# Designing a minibinder for the TnsA endonuclease N-terminal domain

The binder covers a patch of the target where helices lie beside a short strand and its flanking loops. This surface mixes leucines and a valine with a cluster of arginines and several acidic side chains. The target is the N-terminal domain of TnsA endonuclease from Polaromonas sp. OV174, and the binder is a 93-residue miniprotein. Every structure and every effect on binding described here comes from computation, not from experiment.

Target sequence: MVHSSITGRVHHYLSDGEEGIHLLAEFATDTVDIREQYALLPWEETQEIAKRLGLIHPRIPNTGVPAVMTTDLVVFKRHELGLQIVPIAVKTASELTGEGSDRVHEKLVIEREYWRARGLRRLLMTEDSVPKSKIHNLRFFHPGMNSRVSEQIDLAAFCEMFLQIWTPKAPLIDLLKVISSKFAVSNDVSIKALGCAIWRRELQIDFSHAVDHRRPLKLIVQDAHV

Starting binder sequence: SELDALLERFRRGELTPEEAAEAAIEIMKARMGGPGTEEDAEELFEFFARVFEARGVELSEKQLAYLADLVENVVLGPPPSNMRFLVDFVVRN

Modelled complex:
Amino acid sequence: MVHSSITGRVHHYLSDGEEGIHLLAEFATDTVDIREQYALLPWEETQEIAKRLGLIHPRIPNTGVPAVMTTDLVVFKRHELGLQIVPIAVKTASELTGEGSDRVHEKLVIEREYWRARGLRRLLMTEDSVPKSKIHNLRFFHPGMNSRVSEQIDLAAFCEMFLQIWTPKAPLIDLLKVISSKFAVSNDVSIKALGCAIWRRELQIDFSHAVDHRRPLKLIVQDAHV
Amino acid sequence: SELDALLERFRRGELTPEEAAEAAIEIMKARMGGPGTEEDAEELFEFFARVFEARGVELSEKQLAYLADLVENVVLGPPPSNMRFLVDFVVRN
């Protein structure tokens, strides 16, 4: 389950891959809404697409009843001429390769045609579409996007002090202990404040390196303190 | 064009289907500098259609639809990481 401060909802994903793509979409500055397991309605349309193309429409197991097909994520982005709608299918590379993959591709084609009829192009994303370290860091810091951390600590003052004490060699856990003491808050509040700052882009990190409490944080700063 | 030259090398037996597919995708990605266009997708689709012709493989209408979708995902989707399943399709068929 993923709580999103952008949508104000809790989102449920069937896989870690879908959750990861959600975090990436939520992190993008132009995202205004994210919907998961988006039903492809009207129900008859995907059935007609499958029939027209000679493809097999999915069925509810053991019933023979056609299933309502879904798109894994639909991301709504701010665009100068309105909203941009980005449907996203999420699969593992193993699902898309090998002799058993034809059924997966068949369903993807039905989904593609549904969105194509609306003038939209469905993206396909896999675990290889984003760096694993970026998803790891976004997940690590996401709890800080709880709206209540700003009630417990002055985020601007936090960011200012973090930049003052940060060094490329100091372990993250040590910096958080210092800040927790200075602001008279728990370590939990301090890590959430850092997470909020990173997610709001008030502090920037190198997402090519996975964050670890016991190692230095790869903060991106102007190099004025050689 | 670079794709035409690559196709000719494939026809001469200088490349495996895997090598031809990987090289074609890299040529397209280098040329595009970002997300591609519908015309880029059509060009890459035509390249692969000619690779299958050279192999003597006739794709069904379903397989052509799968190829079109895979090509679009490579051209219009995120960076080169999506190319593995397109390469797999070409190699397997």

At the start, the binder's fourth helix runs past the target's H105, E106, V109 and R112, while its fifth helix faces the target's L96, T97 and D128. Each trial makes one edit to the parent, meaning the best design so far, and is judged against it.

## Trial 1: D69→E

The binder's D69, in the fourth helix, rests against the target's R112 and forms salt bridges with R112 and R122. Glutamate keeps the negative charge and adds one methylene group.

Computed binding goes down sharply. The edited binder cannot be placed reliably on the target, so there are no new contacts to read. Possibly the longer side chain carries its charge beyond the spot where both arginines can reach it in this parent.

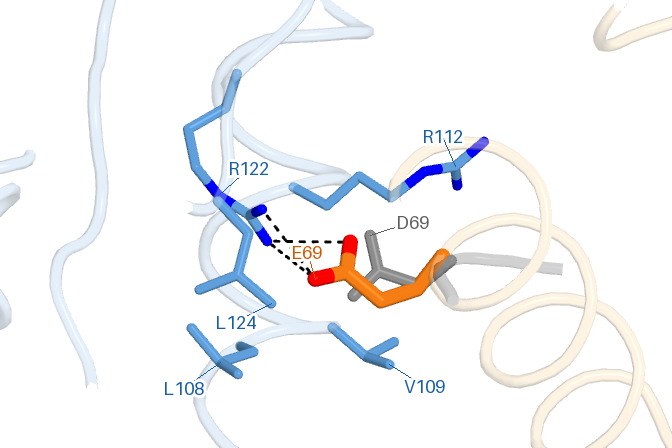
D69→E beside target residues V109, R112 and R122, with the old side chain gray, the new one orange and the target's residues blue. Dashes in these pictures mark polar contacts in a single prediction; the text goes by what most predictions agree on, which may be fewer bonds.

## Trial 2: D88→E

In the binder's fifth helix, D88 touches the target's T97 and hydrogen-bonds to the backbone of G98. This edit lengthens the acid.

The change is predicted to be damaging, and the model leaves the binder's position uncertain. A hydrogen bond to backbone demands a particular distance and angle, which the extra carbon may upset.

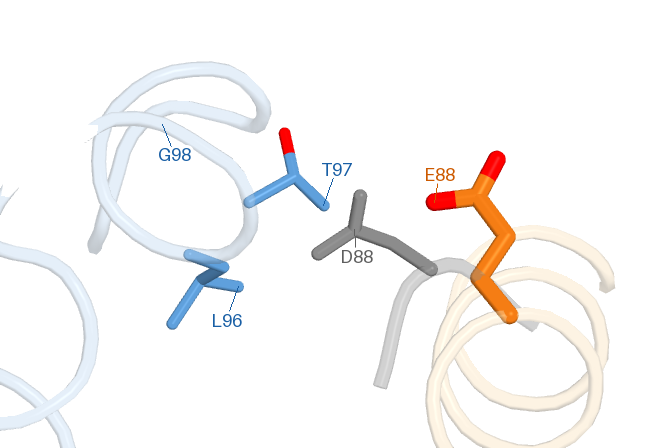
D88→E with target residues L96, T97 and G98.

## Trial 3: D88→V

Valine now replaces the same aspartate next to the target's T97 and G98, offering a small, branched, nonpolar side chain.

Computed binding goes down, with no dependable arrangement of the complex. Valine's side chain cannot hydrogen-bond to G98, and its branching is also less suited to a helix. Either could contribute.

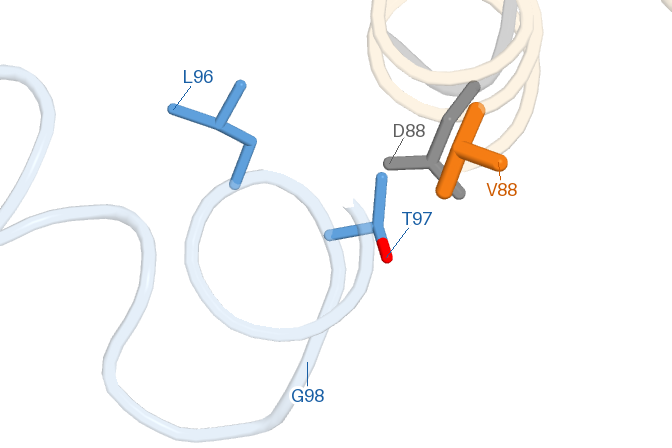
D88→V shown against the target's L96, T97 and G98.

## Trial 4: D88→L

Leucine, a larger nonpolar residue that sits comfortably in helices, takes the place of D88 and its contacts with the target's T97 and G98.

This too is predicted to be damaging, and the docking is again uncertain. Helix preference alone therefore seems a poor explanation. Together, the three substitutions suggest that this parent benefits from a short polar group near the G98 backbone.

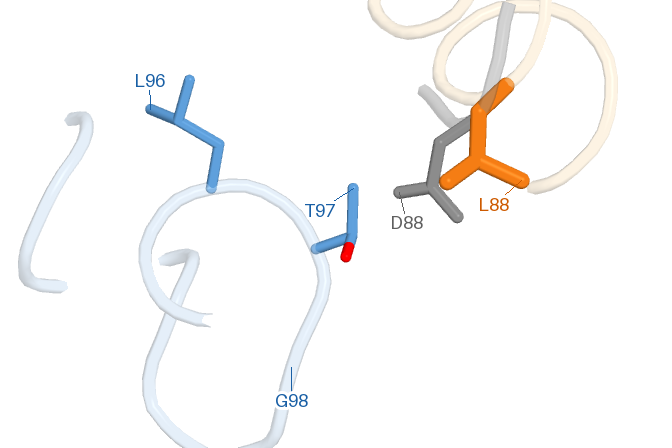
D88→L near L96, T97 and G98 of the target.

## Trial 5: E61→R

The binder's E61, early in the fourth helix, has no lasting contact with the target. Arginine reverses its charge and extends its reach.

Computed binding goes up by a wide margin. R61 hydrogen-bonds to the backbone of the target's R52 and lies against L53, while the binder's Y66 gains a contact with the target's D102. Arginine probably suits this edge because its tip can donate to a backbone carbonyl while its hydrocarbon stem covers a leucine. The design with R61 becomes the parent.

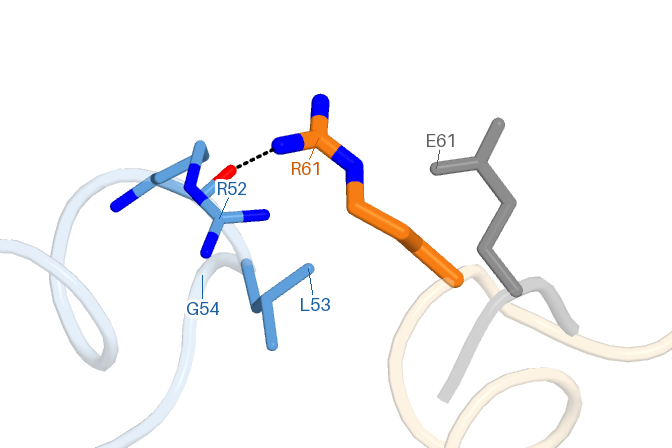
E61→R with target residues R52, L53 and G54.

## Trial 6: D69→E

The longer acid is tried with R61 in place. In this parent, D69 still touches the target's R112 and pairs with both R112 and R122.

The edit is predicted to be strongly damaging and yields no trustworthy placement. The added contacts at position 61 apparently cannot offset a disturbance between these arginines.

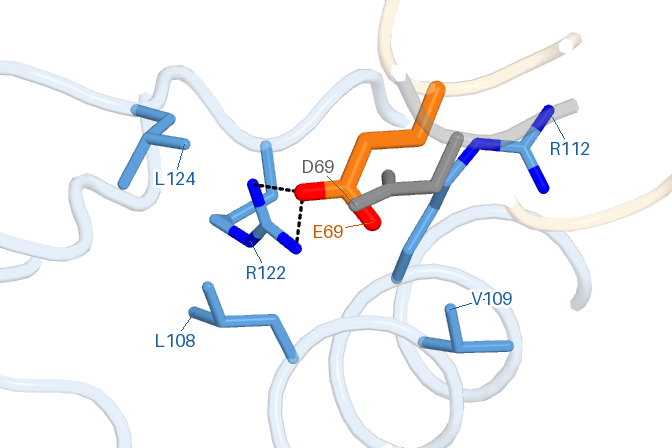
D69→E amid the target's L108, V109, R112, R122 and L124.

## Trial 7: G36→H

G36 lies in a binder loop and makes no consistent contact with the target. Histidine puts a ring where there was no side chain.

Computed binding goes down. H36 finds no steady partner either, so contacts do not explain the result. The loop may need backbone angles that glycine adopts more easily.

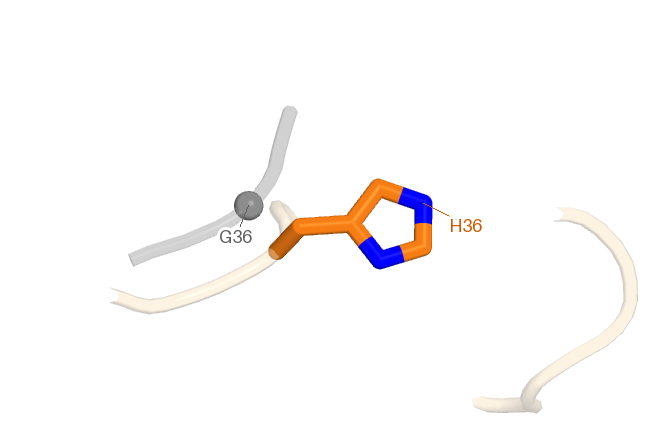
G36→H, with no target residue close enough to be drawn.

## Trial 8: L70→Y

In the parent, L70 of the fourth helix touches the target's H105. Tyrosine is bulkier and more rigid, and ends in a hydroxyl.

A large drop in computed binding follows, and the model cannot settle where the binder sits. The ring may crowd H105 or disturb the binder's own packing.

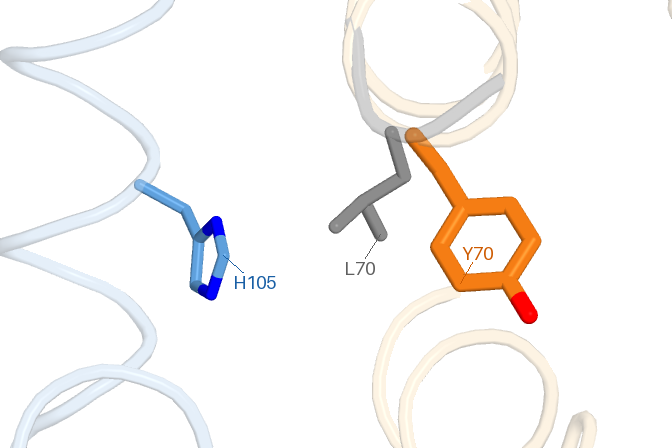
L70→Y next to the target's H105.

## Trial 9: D69→Q

Glutamine replaces the aspartate that forms salt bridges with the target's R112 and R122. It is as long as glutamate but neutral.

The substitution is predicted to be very damaging, with no reliable model of the complex. Losing the charge is a plausible cause, but glutamate fares poorly in this same parent, so the effects of charge and length cannot be separated.

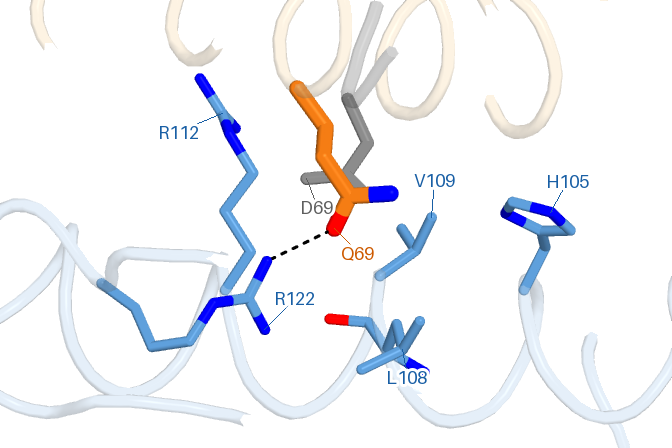
D69→Q with the target's H105, L108, V109, R112 and R122.

## Trial 10: G77→N

G77 sits in the loop between the binder's fourth and fifth helices, without a steady target contact. Asparagine adds a short amide.

This edit is predicted to be advantageous. N77 hydrogen-bonds to the backbone of the target's R122 and touches L123, although R61 loses its contacts with the target's R52 and L53. Asparagine tolerates many of glycine's backbone conformations, so it may preserve the loop while reaching exposed backbone at the start of the target's strand. N77 joins R61 in the parent.

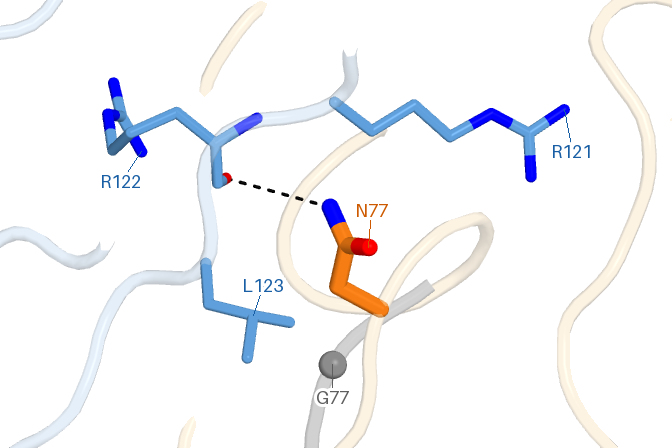
G77→N beside target residues R121, R122 and L123.

## Trial 11: E58→T

E58, in the loop before the binder's fourth helix, has no persistent partner on the target. Threonine shortens it and removes its charge.

Computed binding goes down. T58 makes no steady contact, but others shift. The binder's R61 regains its bond to the target's R52, L76 meets L123, and P79 meets D128. Meanwhile, the binder's Y66 loses D102 and H105, and D69 loses its salt bridge to R112. The effect seems indirect, and these mixed changes point to no single cause.

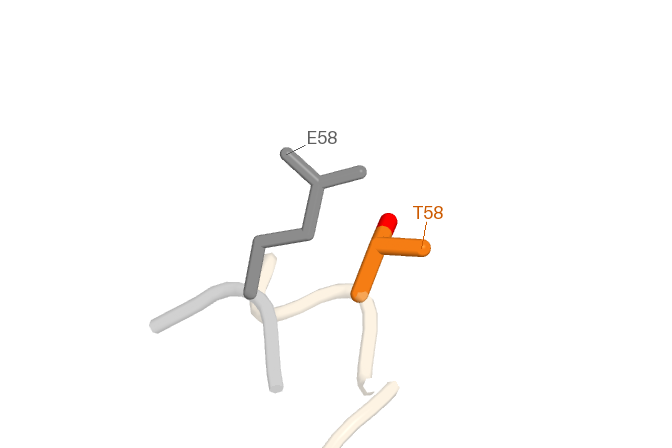
E58→T, which has no target residue near enough to appear.

## Trial 12: D69→E

Glutamate is tested in the parent carrying R61 and N77, where D69 lies against the target's R112 and bridges to R112 and R122.

Computed binding falls steeply. E69 touches V109 and R112 and keeps the salt bridge to R122, but not the one to R112. Elsewhere, the binder's L70 leaves H105, N73 loses a hydrogen bond to R122, and R92 loses one to the G98 backbone, while R61 regains L53. Accommodating the longer acid here probably shifts the binder at its neighbors' expense.

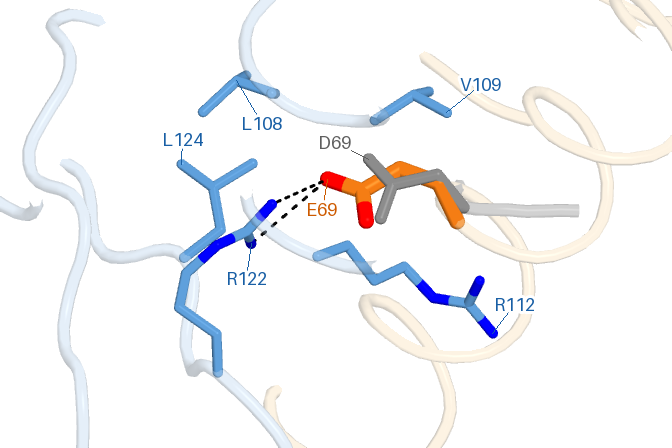
D69→E among target residues V109, R112, R122 and L124.

## Trial 13: E72→W

E72, in the binder's fourth helix, forms salt bridges with the target's R112 and R116. Tryptophan exchanges that charge for a large aromatic ring.

The prediction is that this is severely damaging, and the binder's placement becomes uncertain. Although tryptophan can stack against arginine, this positive patch seems to prefer an acid, and the bulk may be a further cost.

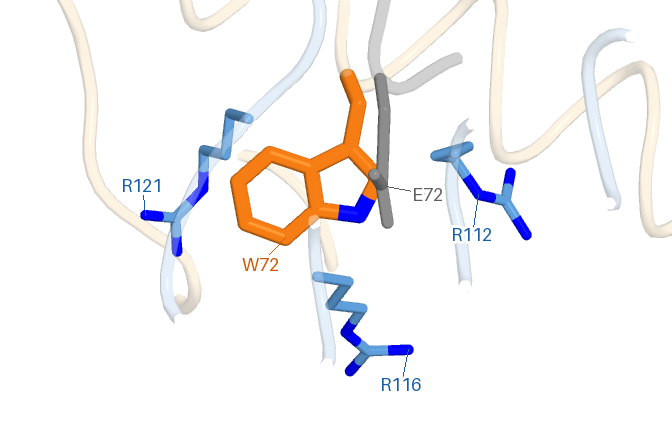
E72→W facing the target's R112, R116 and R121.

## Trial 14: P79→S

The binder's P79, in the loop before the fifth helix, touches the target's S129. Serine frees the backbone from proline's ring.

Computed binding goes up. S79 still touches S129, and the contact changes occur elsewhere. The backbone of the binder's T37 hydrogen-bonds to the target's R121, E38 rests against R121, and R61 recovers its bond to R52. However, Y66 loses the target's D102, and both D69 and E72 lose their salt bridges to R112. A more flexible loop may let the binder settle differently. S79 is carried forward.

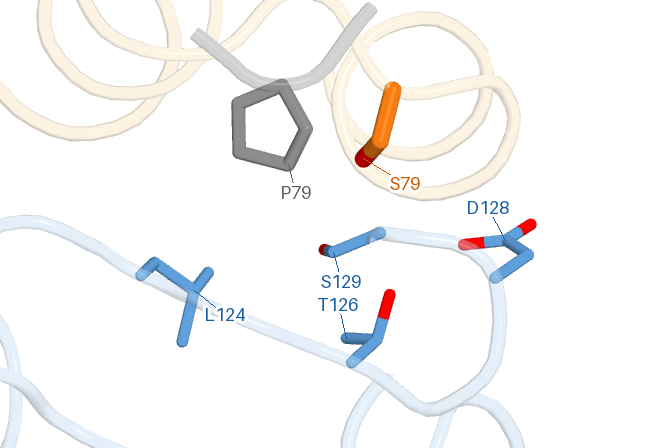
P79→S with target residues L124, T126, D128 and S129.

## Trial 15: D69→E

The parent now carries R61, N77 and S79. Its D69 touches the target's V109 and R112 and forms a salt bridge with R122.

Here glutamate is predicted to be tolerated, leaving computed binding about the same. E69 retains those contacts and also reaches the target's L108, while the binder's Y66 loses H105. With the R112 salt bridge already absent, lengthening the acid may have less to disrupt. An edit's cost can thus depend on the rest of the binder. The parent keeps D69.

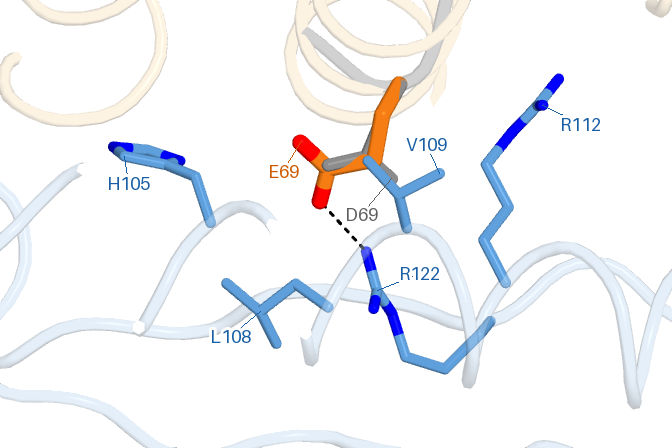
D69→E alongside the target's H105, L108, V109, R112 and R122.

## Trial 16: T37→S

T37, in a binder loop, hydrogen-bonds through its backbone to the target's R121. Serine removes a methyl group.

Computed binding is essentially unchanged. S37 makes the same backbone bond, which is likely why the methyl matters little. T37 stays.

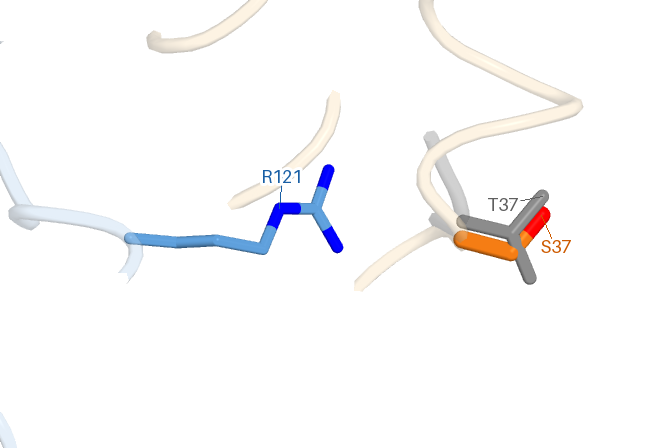
T37→S near the target's R121.

## The final design

The best design is the one from trial 14, combining E61→R, G77→N and P79→S. Its computed binding is far above that of the start, and its interface is modelled with confidence.

Final binder sequence: SELDALLERFRRGELTPEEAAEAAIEIMKARMGGPGTEEDAEELFEFFARVFEARGVELSRKQLAYLADLVENVVLNPSPSNMRFLVDFVVRN

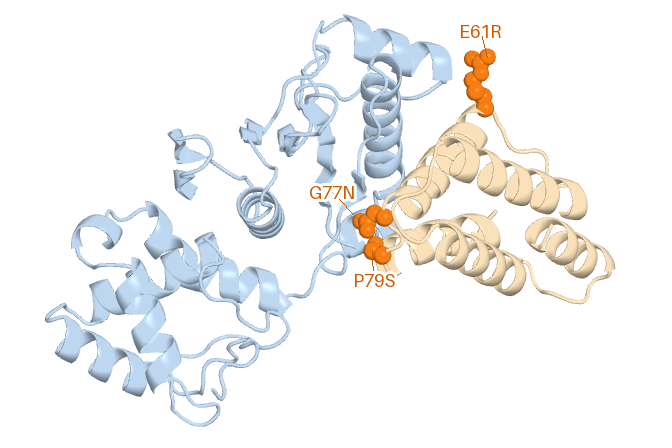
The final complex, with the target pale blue, the binder pale orange and the side chains that differ from the start as orange spheres.

## What this target wants from a binder

The predictions favor acids facing the target's arginines. In the final model, the binder's D69 pairs with R122, E72 with R116 and R121, and E38 with R116. Aspartate is the safer choice at 69, since glutamate is tolerated in only one parent.

Nonpolar contact comes largely from the binder's Y66, against H105, E106 and V109, from L76, against R121 and L123, and from F85, against A93, L96, T97, L124 and T126. These positions are not varied, so their roles are inferred from the model alone.

The predictions also favor polar groups that reach target backbone: arginine at 61, by R52, and asparagine at 77, which ends up bonded to the L124 backbone and to S129. Serine is preferred over proline at 79, and either threonine or serine serves at 37.

They argue against large aromatics at 70 and 72, glutamine at 69, histidine at 36 and threonine at 58. Aspartate at 88 outperforms each replacement tried in the starting design, although it is not among the final model's contacts.